# Changing a minibinder against a *Ruminococcus flavefaciens* dockerin protein

The target is a dockerin type I domain-containing protein from *Ruminococcus flavefaciens*.

Target sequence: PINYTNYYYERTHEFLERQKIDNTLKKYITGENALGDVDNSGAVNAIDASLVLDYYSRASTGQSESFDDAQKKAADADKNGSINAVDASLILSYYVYTSTANGTVEPFETFINS

Starting binder: SYLKKMIEKFKKEPPSKENLESLVKLIKERVKSLKKRIKAYKKLGEDYKLAIEFAEESLAEYEAAIKEIEKIINQ

Here is the predicted structure of the unmutated complex.
Amino acid sequence: PINYTNYYYERTHEFLERQKIDNTLKKYITGENALGDVDNSGAVNAIDASLVLDYYSRASTGQSESFDDAQKKAADADKNGSINAVDASLILSYYVYTSTANGTVEPFETFINS
Amino acid sequence: SYLKKMIEKFKKEPPSKENLESLVKLIKERVKSLKKRIKAYKKLGEDYKLAIEFAEESLAEYEAAIKEIEKIINQ
């Protein structure tokens, strides 16, 4: 009998891979990083959250600027003009969501608005 | 999908040839990976029938996108 677990896994995996293509395309065409895609890998994951926390730590201690304008816009996950631990938490929440999804994955920007 | 929407936009306002070639390369890498996954699924048997069908549908979409983008590059 057909095991639907494999089918849902393939759907989730393909949606995540499609997201990488879409985010990379956005960067190529507009010069902007997709929301949450701070390192321009195409994925919104724990590495992006770590980069946001590193940025916040550097800014809080007066250290040198670590992000360009595209990275700052992408790092401001809730679009409130501040880049802080809340943004990293939102990115981590999304990463958990994508790691436990079964079948369909929404883009990060849609996830934030839900 | 965003890719489909952007290909339609590219027909009217094509980006640089370099950007289109980079996009084709990215999609071709995904096609190669997907073909490997389909081959692996087929070895595992009928339990993977739905996964194979979905993967093949995705593969067809990517191959069509490559053709459309290559048409834009050559025109």

Every structure and effect on binding here is a computer prediction, not a measurement.

## R30Y, L50E and F54K

Once R30Y, L50E and F54K are introduced, the binder is predicted to bind about as tightly as before. Y30 gives up arginine's salt bridge to target E14 and lies against target E17, R18 and I21. The charged E50 and K54 lose hold of the surface around target Y7. The binder also shifts, gaining contacts with target I29, which may offset the losses. The starting binder remains the working design.

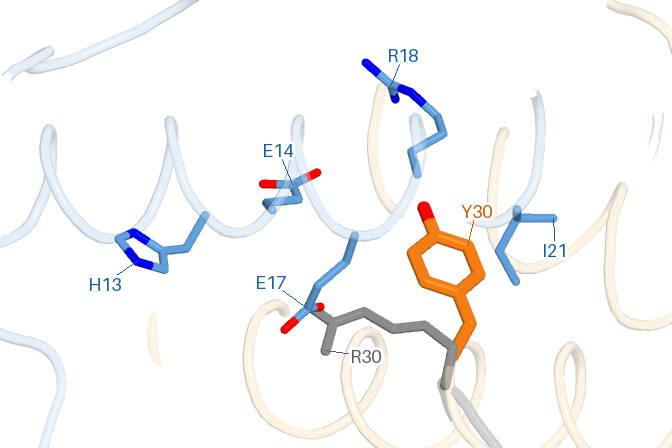
R30Y near target H13, E14, E17, R18 and I21, with the old side chain gray, the new one orange and target residues blue. The close-ups each come from a single predicted structure, whose polar contacts are dashed; the text follows the consensus of the predictions, so the two can differ.

## L34Y and R37Y

Were the binder to take on L34Y and R37Y, both in helix 2, the predicted result would be weaker binding. L34 only grazes target E10 and E14, while R37 forms a salt bridge with E10. Tyrosine cannot supply that charge, but the mutant has no reliable placement, so the cause is uncertain.

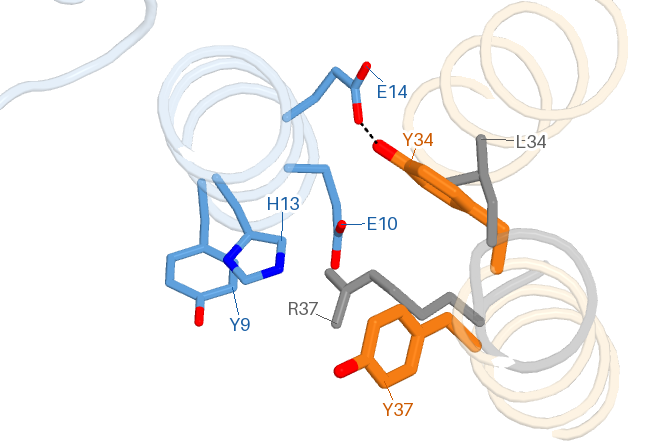
R37Y and L34Y beside target Y9, E10, H13 and E14.

## L50I and F54L

Hydrophobic swaps in helix 3, L50I and F54L, greatly weaken predicted binding. In the working design, L50 rests on target I2, Y4 and Y7, and F54 spreads across target Y7, E10, R11 and E14. The mutant finds no convincing position, suggesting that shape matters here as well as hydrophobicity.

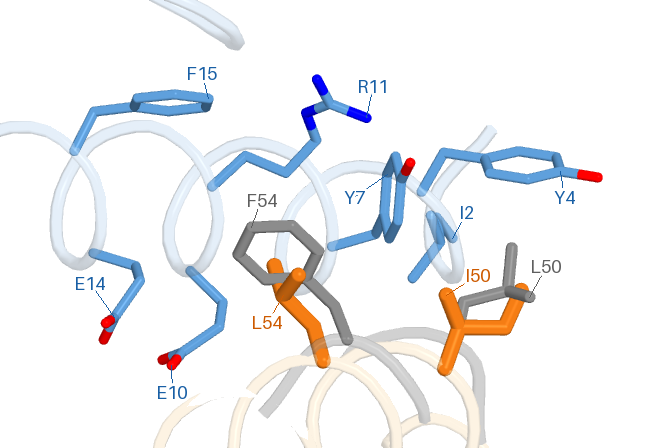
F54L and L50I with target I2, Y4, Y7, E10, R11, E14 and F15.

## Y2K and R30L

The next mutant carries Y2K and R30L, and is predicted to bind more loosely than the working design. In helix 1, K2 gains a salt bridge to target D22 but lets go of target L25. L30 still touches target E17 and I21 but cannot pair with E14. Binder R37 picks up that pairing, apparently without making up the loss.

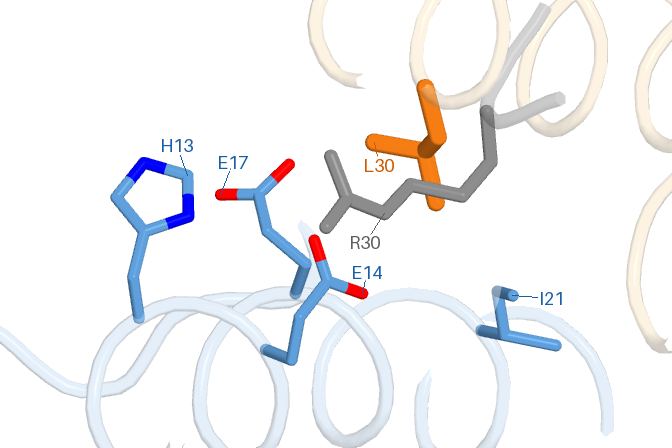
R30L beside target H13, E14, E17 and I21.

## Y62L

Y62L pushes predicted binding downward. From helix 3, Y62 hydrogen-bonds to target E14 and R18 and leans on target I21. Leucine has neither the hydroxyl nor the reach, which probably explains why this mutant has no dependable placement.

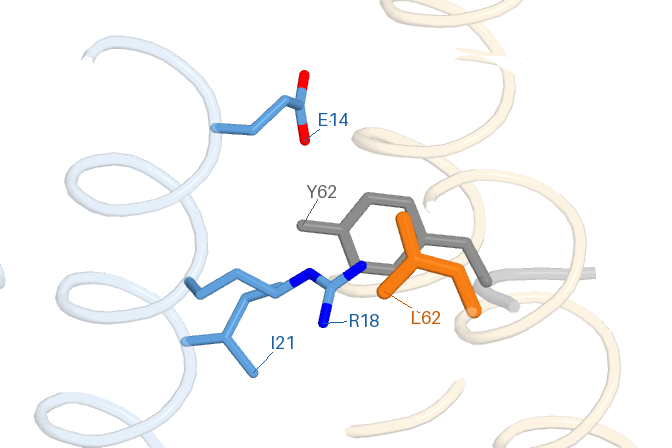
Y62L near target E14, R18 and I21.

## Y2R, L50V and Y62V

With Y2R, L50V and Y62V, the binder becomes much weaker in the prediction, and its position is unresolved. These changes remove the ring lying on target D22 and L25, shorten the side chain against target Y7, and again delete the hydroxyl that bonds to target E14. Y62V is a natural suspect after Y62L, though any of them could contribute.

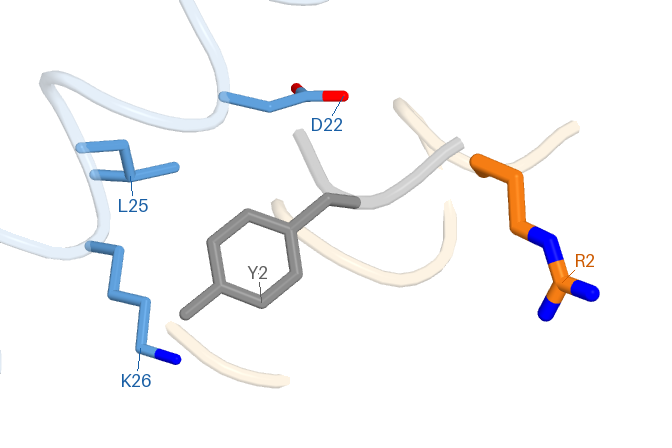
Y2R laid onto the working design's pose, near target D22, L25 and K26.

## S58R

Were the binder to adopt S58R in helix 3, predicted binding would improve. Like serine, arginine touches target E14, but it also brings a positive charge close to target R18. Elsewhere, binder R30 gains a hydrogen bond to target H13, and binder R37 and Y41 settle against target E10 and N6, respectively. These adjustments may outweigh the repulsion. S58R joins the working design.

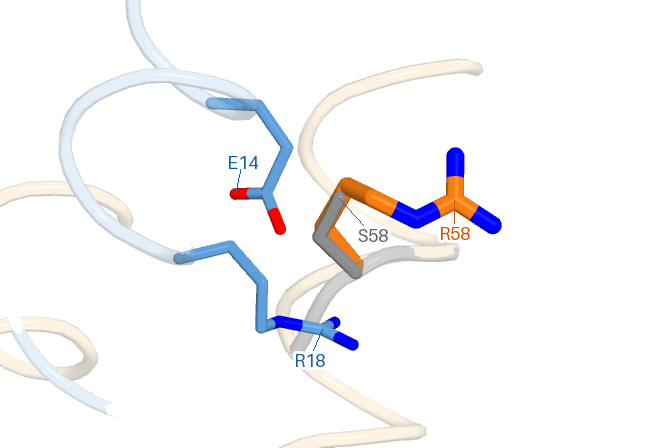
S58R beside target E14 and R18.

## F54Y

An added hydroxyl, F54Y, sharply weakens modelled binding. The ring still covers target Y7, E10, R11 and E14, while the neighbouring contacts gained with S58R disappear. The hydroxyl may be awkward to accommodate, but the contacts do not explain so large a drop.

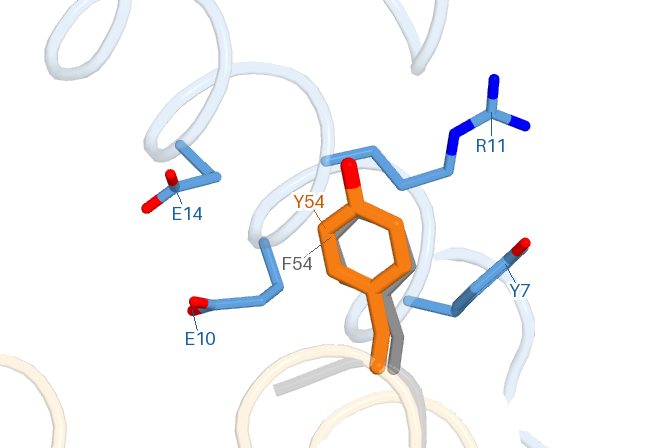
F54Y against target Y7, E10, R11 and E14.

## A51V and R58H

Here A51V and R58H are evaluated, both in helix 3, and the mutant is predicted to bind more tightly than the working design. Alanine reaches only target N6, whereas the larger valine also meets target Y7 and E10. H58 keeps the contact with target E14 without putting a full positive charge beside R18. Better filling and less repulsion are both plausible reasons, and both changes are kept.

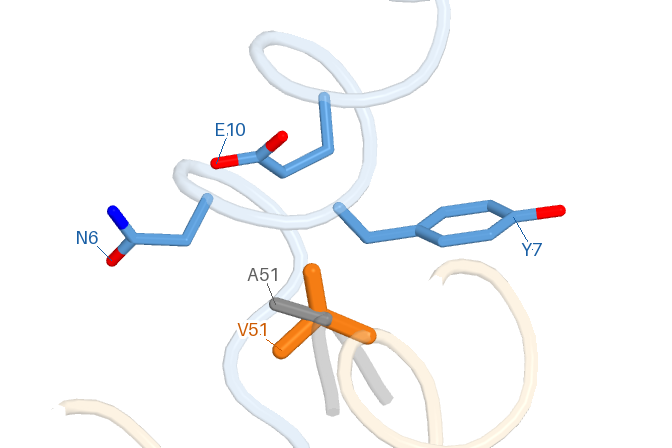
A51V among target N6, Y7 and E10.

## S1T and L50Y

Once S1T and L50Y are introduced, the binder is expected to hold more weakly. Position 1 only brushes target R18 with either side chain. Y50 keeps target I2 and Y4 but loses Y7, so a poor fit of the bulky ring is the likelier cause.

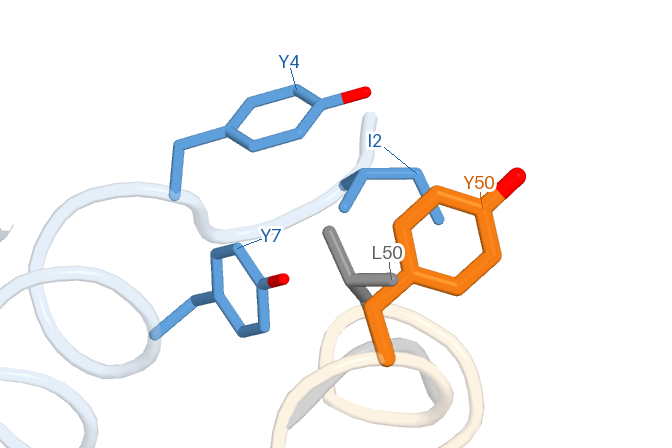
L50Y next to target I2, Y4 and Y7.

## Y2E, F10L and L50I

Taking on Y2E, F10L and L50I would leave predicted binding about the same. E2 leaves target D22 and L25, while L10 preserves phenylalanine's contacts with target L25 and I29. I50 loses target Y4 but retains I2 and Y7. Isoleucine's acceptance here points toward F54L as the trouble in the earlier pairing, although the backgrounds differ. The working design is unchanged.

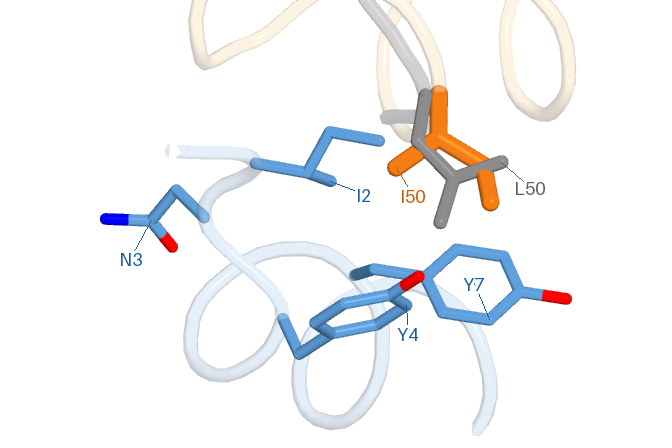
L50I near target I2, N3, Y4 and Y7.

## R30Q

A neutral amide in helix 2, R30Q, weakens predicted binding. Glutamine still touches target E17, but loses the salt bridge to target E14 and the hydrogen bond to H13. As this change comes alone, it suggests that position 30 needs to engage this patch more fully than glutamine can.

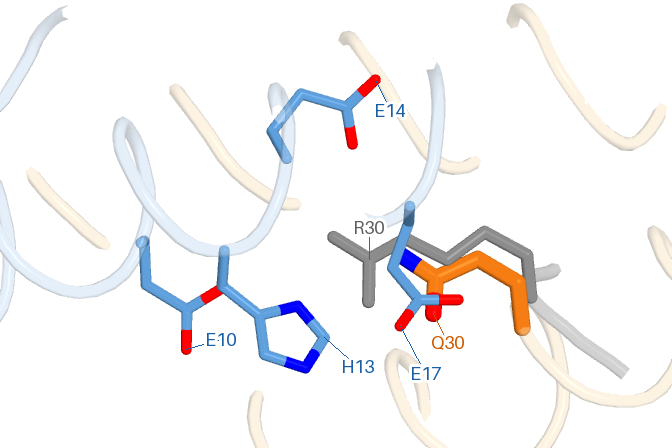
R30Q facing target E10, H13, E14 and E17.

## Y2I, R37E and Y41H

The mutant with Y2I, R37E and Y41H is predicted to bind about as tightly as the working design, and is not kept. I2 makes only glancing contact with the target. E37 replaces a salt bridge to target E10 with a nearby like charge, while H41 still touches E10 and hydrogen-bonds to target N6. New contacts from binder S22 and L23 to target Y28 may compensate for the charge reversal.

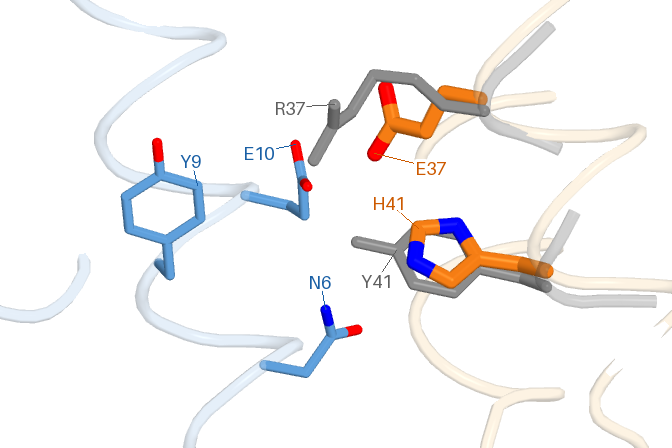
Y41H and R37E near target N6, Y9 and E10.

## R37E and L50H

Together, R37E and L50H push predicted binding far downward, leaving no trustworthy pose. The salt bridge to target E10 is again impossible, and a polar ring replaces the leucine against target I2, Y4 and Y7. Since R37E was tolerated in other company, L50H or the combination is probably responsible.

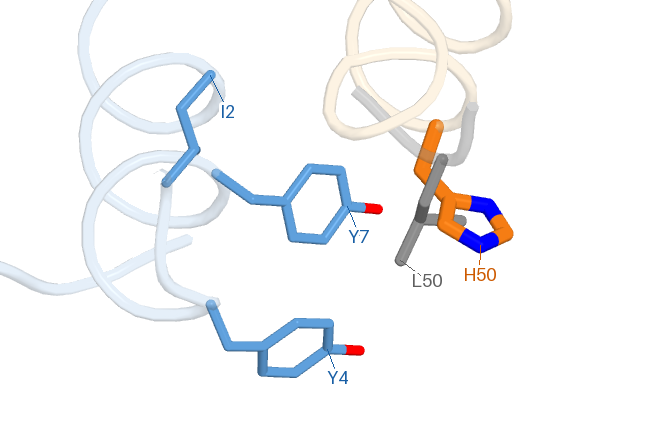
L50H beside target I2, Y4 and Y7.

## L23F, R30N and Y41R

Once L23F, R30N and Y41R enter helix 2, predicted binding becomes much weaker, and the binder cannot be placed reliably. F23 adds bulk where leucine meets target L25. N30 is shorter even than the glutamine tried earlier, and R41 removes the ring that bonds to target N6 and E10. Their separate effects are unknown.

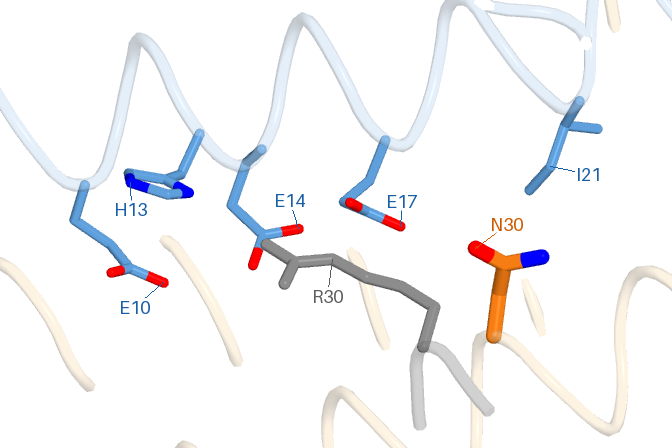
R30N near target E10, H13, E14, E17 and I21.

## E21K, R30Y and K39E

Were the binder to take on E21K, R30Y and K39E, the result would be a predicted gain in binding. Y30 lies along target H13, E14 and E17, and a hydrogen bond to E14 replaces the salt bridge. Binder Y2 moves from target L25 toward R18 and I21, and hydrogen-bonds to target D22.

Binder positions 21 and 39 make no lasting target contact, so Y30 is the likeliest contributor, though the charge swaps could act indirectly. Its earlier appearance brought no gain, but came with L50E, F54K and a shifted pose. All three changes enter the working design.

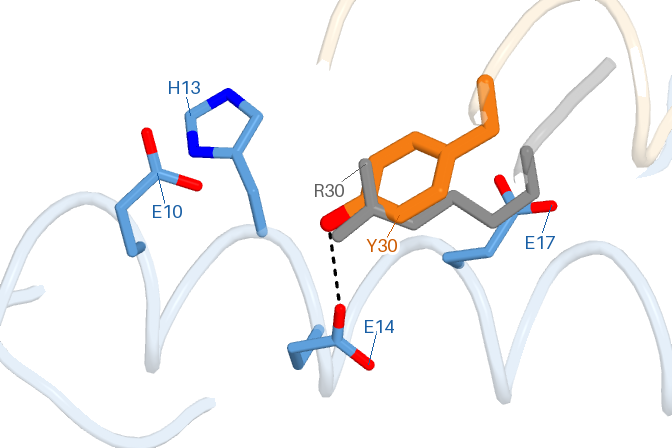
R30Y alongside target E10, H13, E14 and E17.

## S22G, R37Q and L50K

Changes in helices 2 and 3, S22G, R37Q and L50K, greatly weaken predicted binding, and no clear pose emerges. S22 hardly reaches target Y28, but glycine can destabilize a helix. Q37 cannot form the salt bridge with target E10, and K50 puts a charge against the nonpolar patch at target I2, Y4 and Y7. Each could play a part.

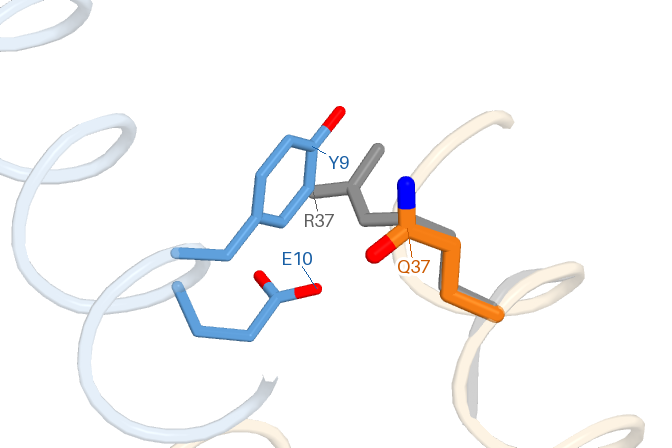
R37Q laid onto the working design's pose, near target Y9 and E10.

## N19W, Y41F and D47N

Here N19W, Y41F and D47N are evaluated, and the mutant is predicted to bind far more loosely than the working design. W19 touches target Y28 and I29 but loses the backbone hydrogen bond with Y28. F41 has no hydroxyl for target E10. In the loop before helix 3, N47 loses contact with target P1 and the backbone hydrogen bond with N3. The binder shifts, perhaps because polar anchors go at both ends of the interface.

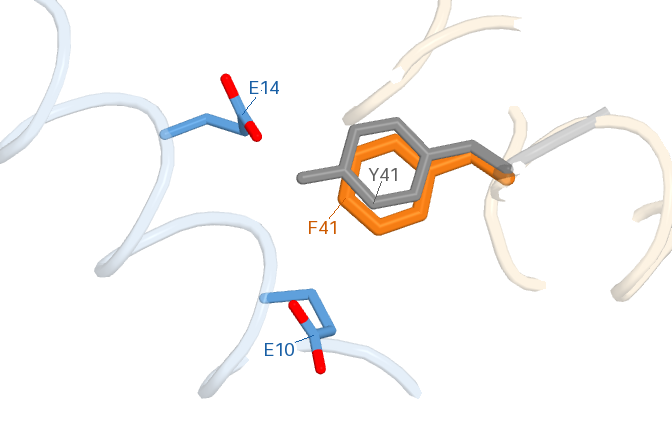
Y41F near target E10 and E14, with the old binder laid onto the new pose.

## What this target wants from a binder

The best design carries E21K, R30Y, K39E, A51V and S58H relative to the start. It is predicted to bind far better, with a confidently modelled interface.

Final binder: SYLKKMIEKFKKEPPSKENLKSLVKLIKEYVKSLKKRIEAYKKLGEDYKLVIEFAEEHLAEYEAAIKEIEKIINQ

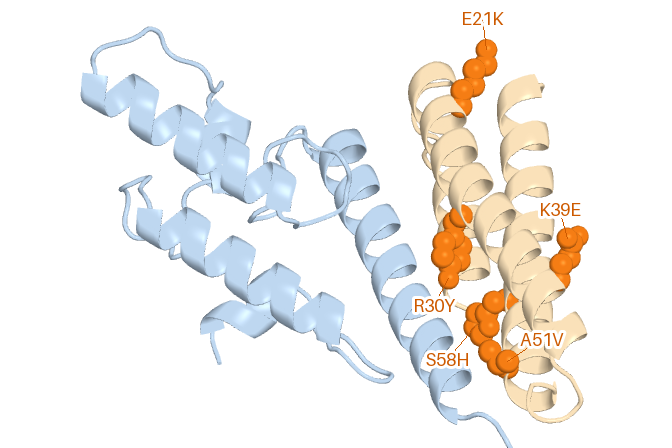
The final complex, with the target pale blue, the binder pale orange and side chains that differ from the start as orange spheres.

The predictions favor close-fitting nonpolar side chains around target Y7: leucine or perhaps isoleucine at binder position 50, valine at 51 and phenylalanine at 54. Even an added hydroxyl at 54 is costly. Mutants with rings or charges at 50 generally fare worse. The exception, with charges at both 50 and 54, binds in a shifted pose.

Around target E14, they favor large side chains that both cover the surface and hydrogen-bond: tyrosine at binder position 62, and tyrosine or arginine at 30. Shorter amides or leucine at 30, and aliphatic residues at 62, are best avoided. Histidine at 58 touches E14 without crowding target R18 with positive charge.

Near target N6 and E10, the predictions favor a ring that can hydrogen-bond at binder position 41 and, less strictly, arginine at 37. The backbone hydrogen bonds at binder N19 and D47 look worth preserving, though neither position is tested alone. Binder positions 2 and 10 in helix 1 appear more forgiving.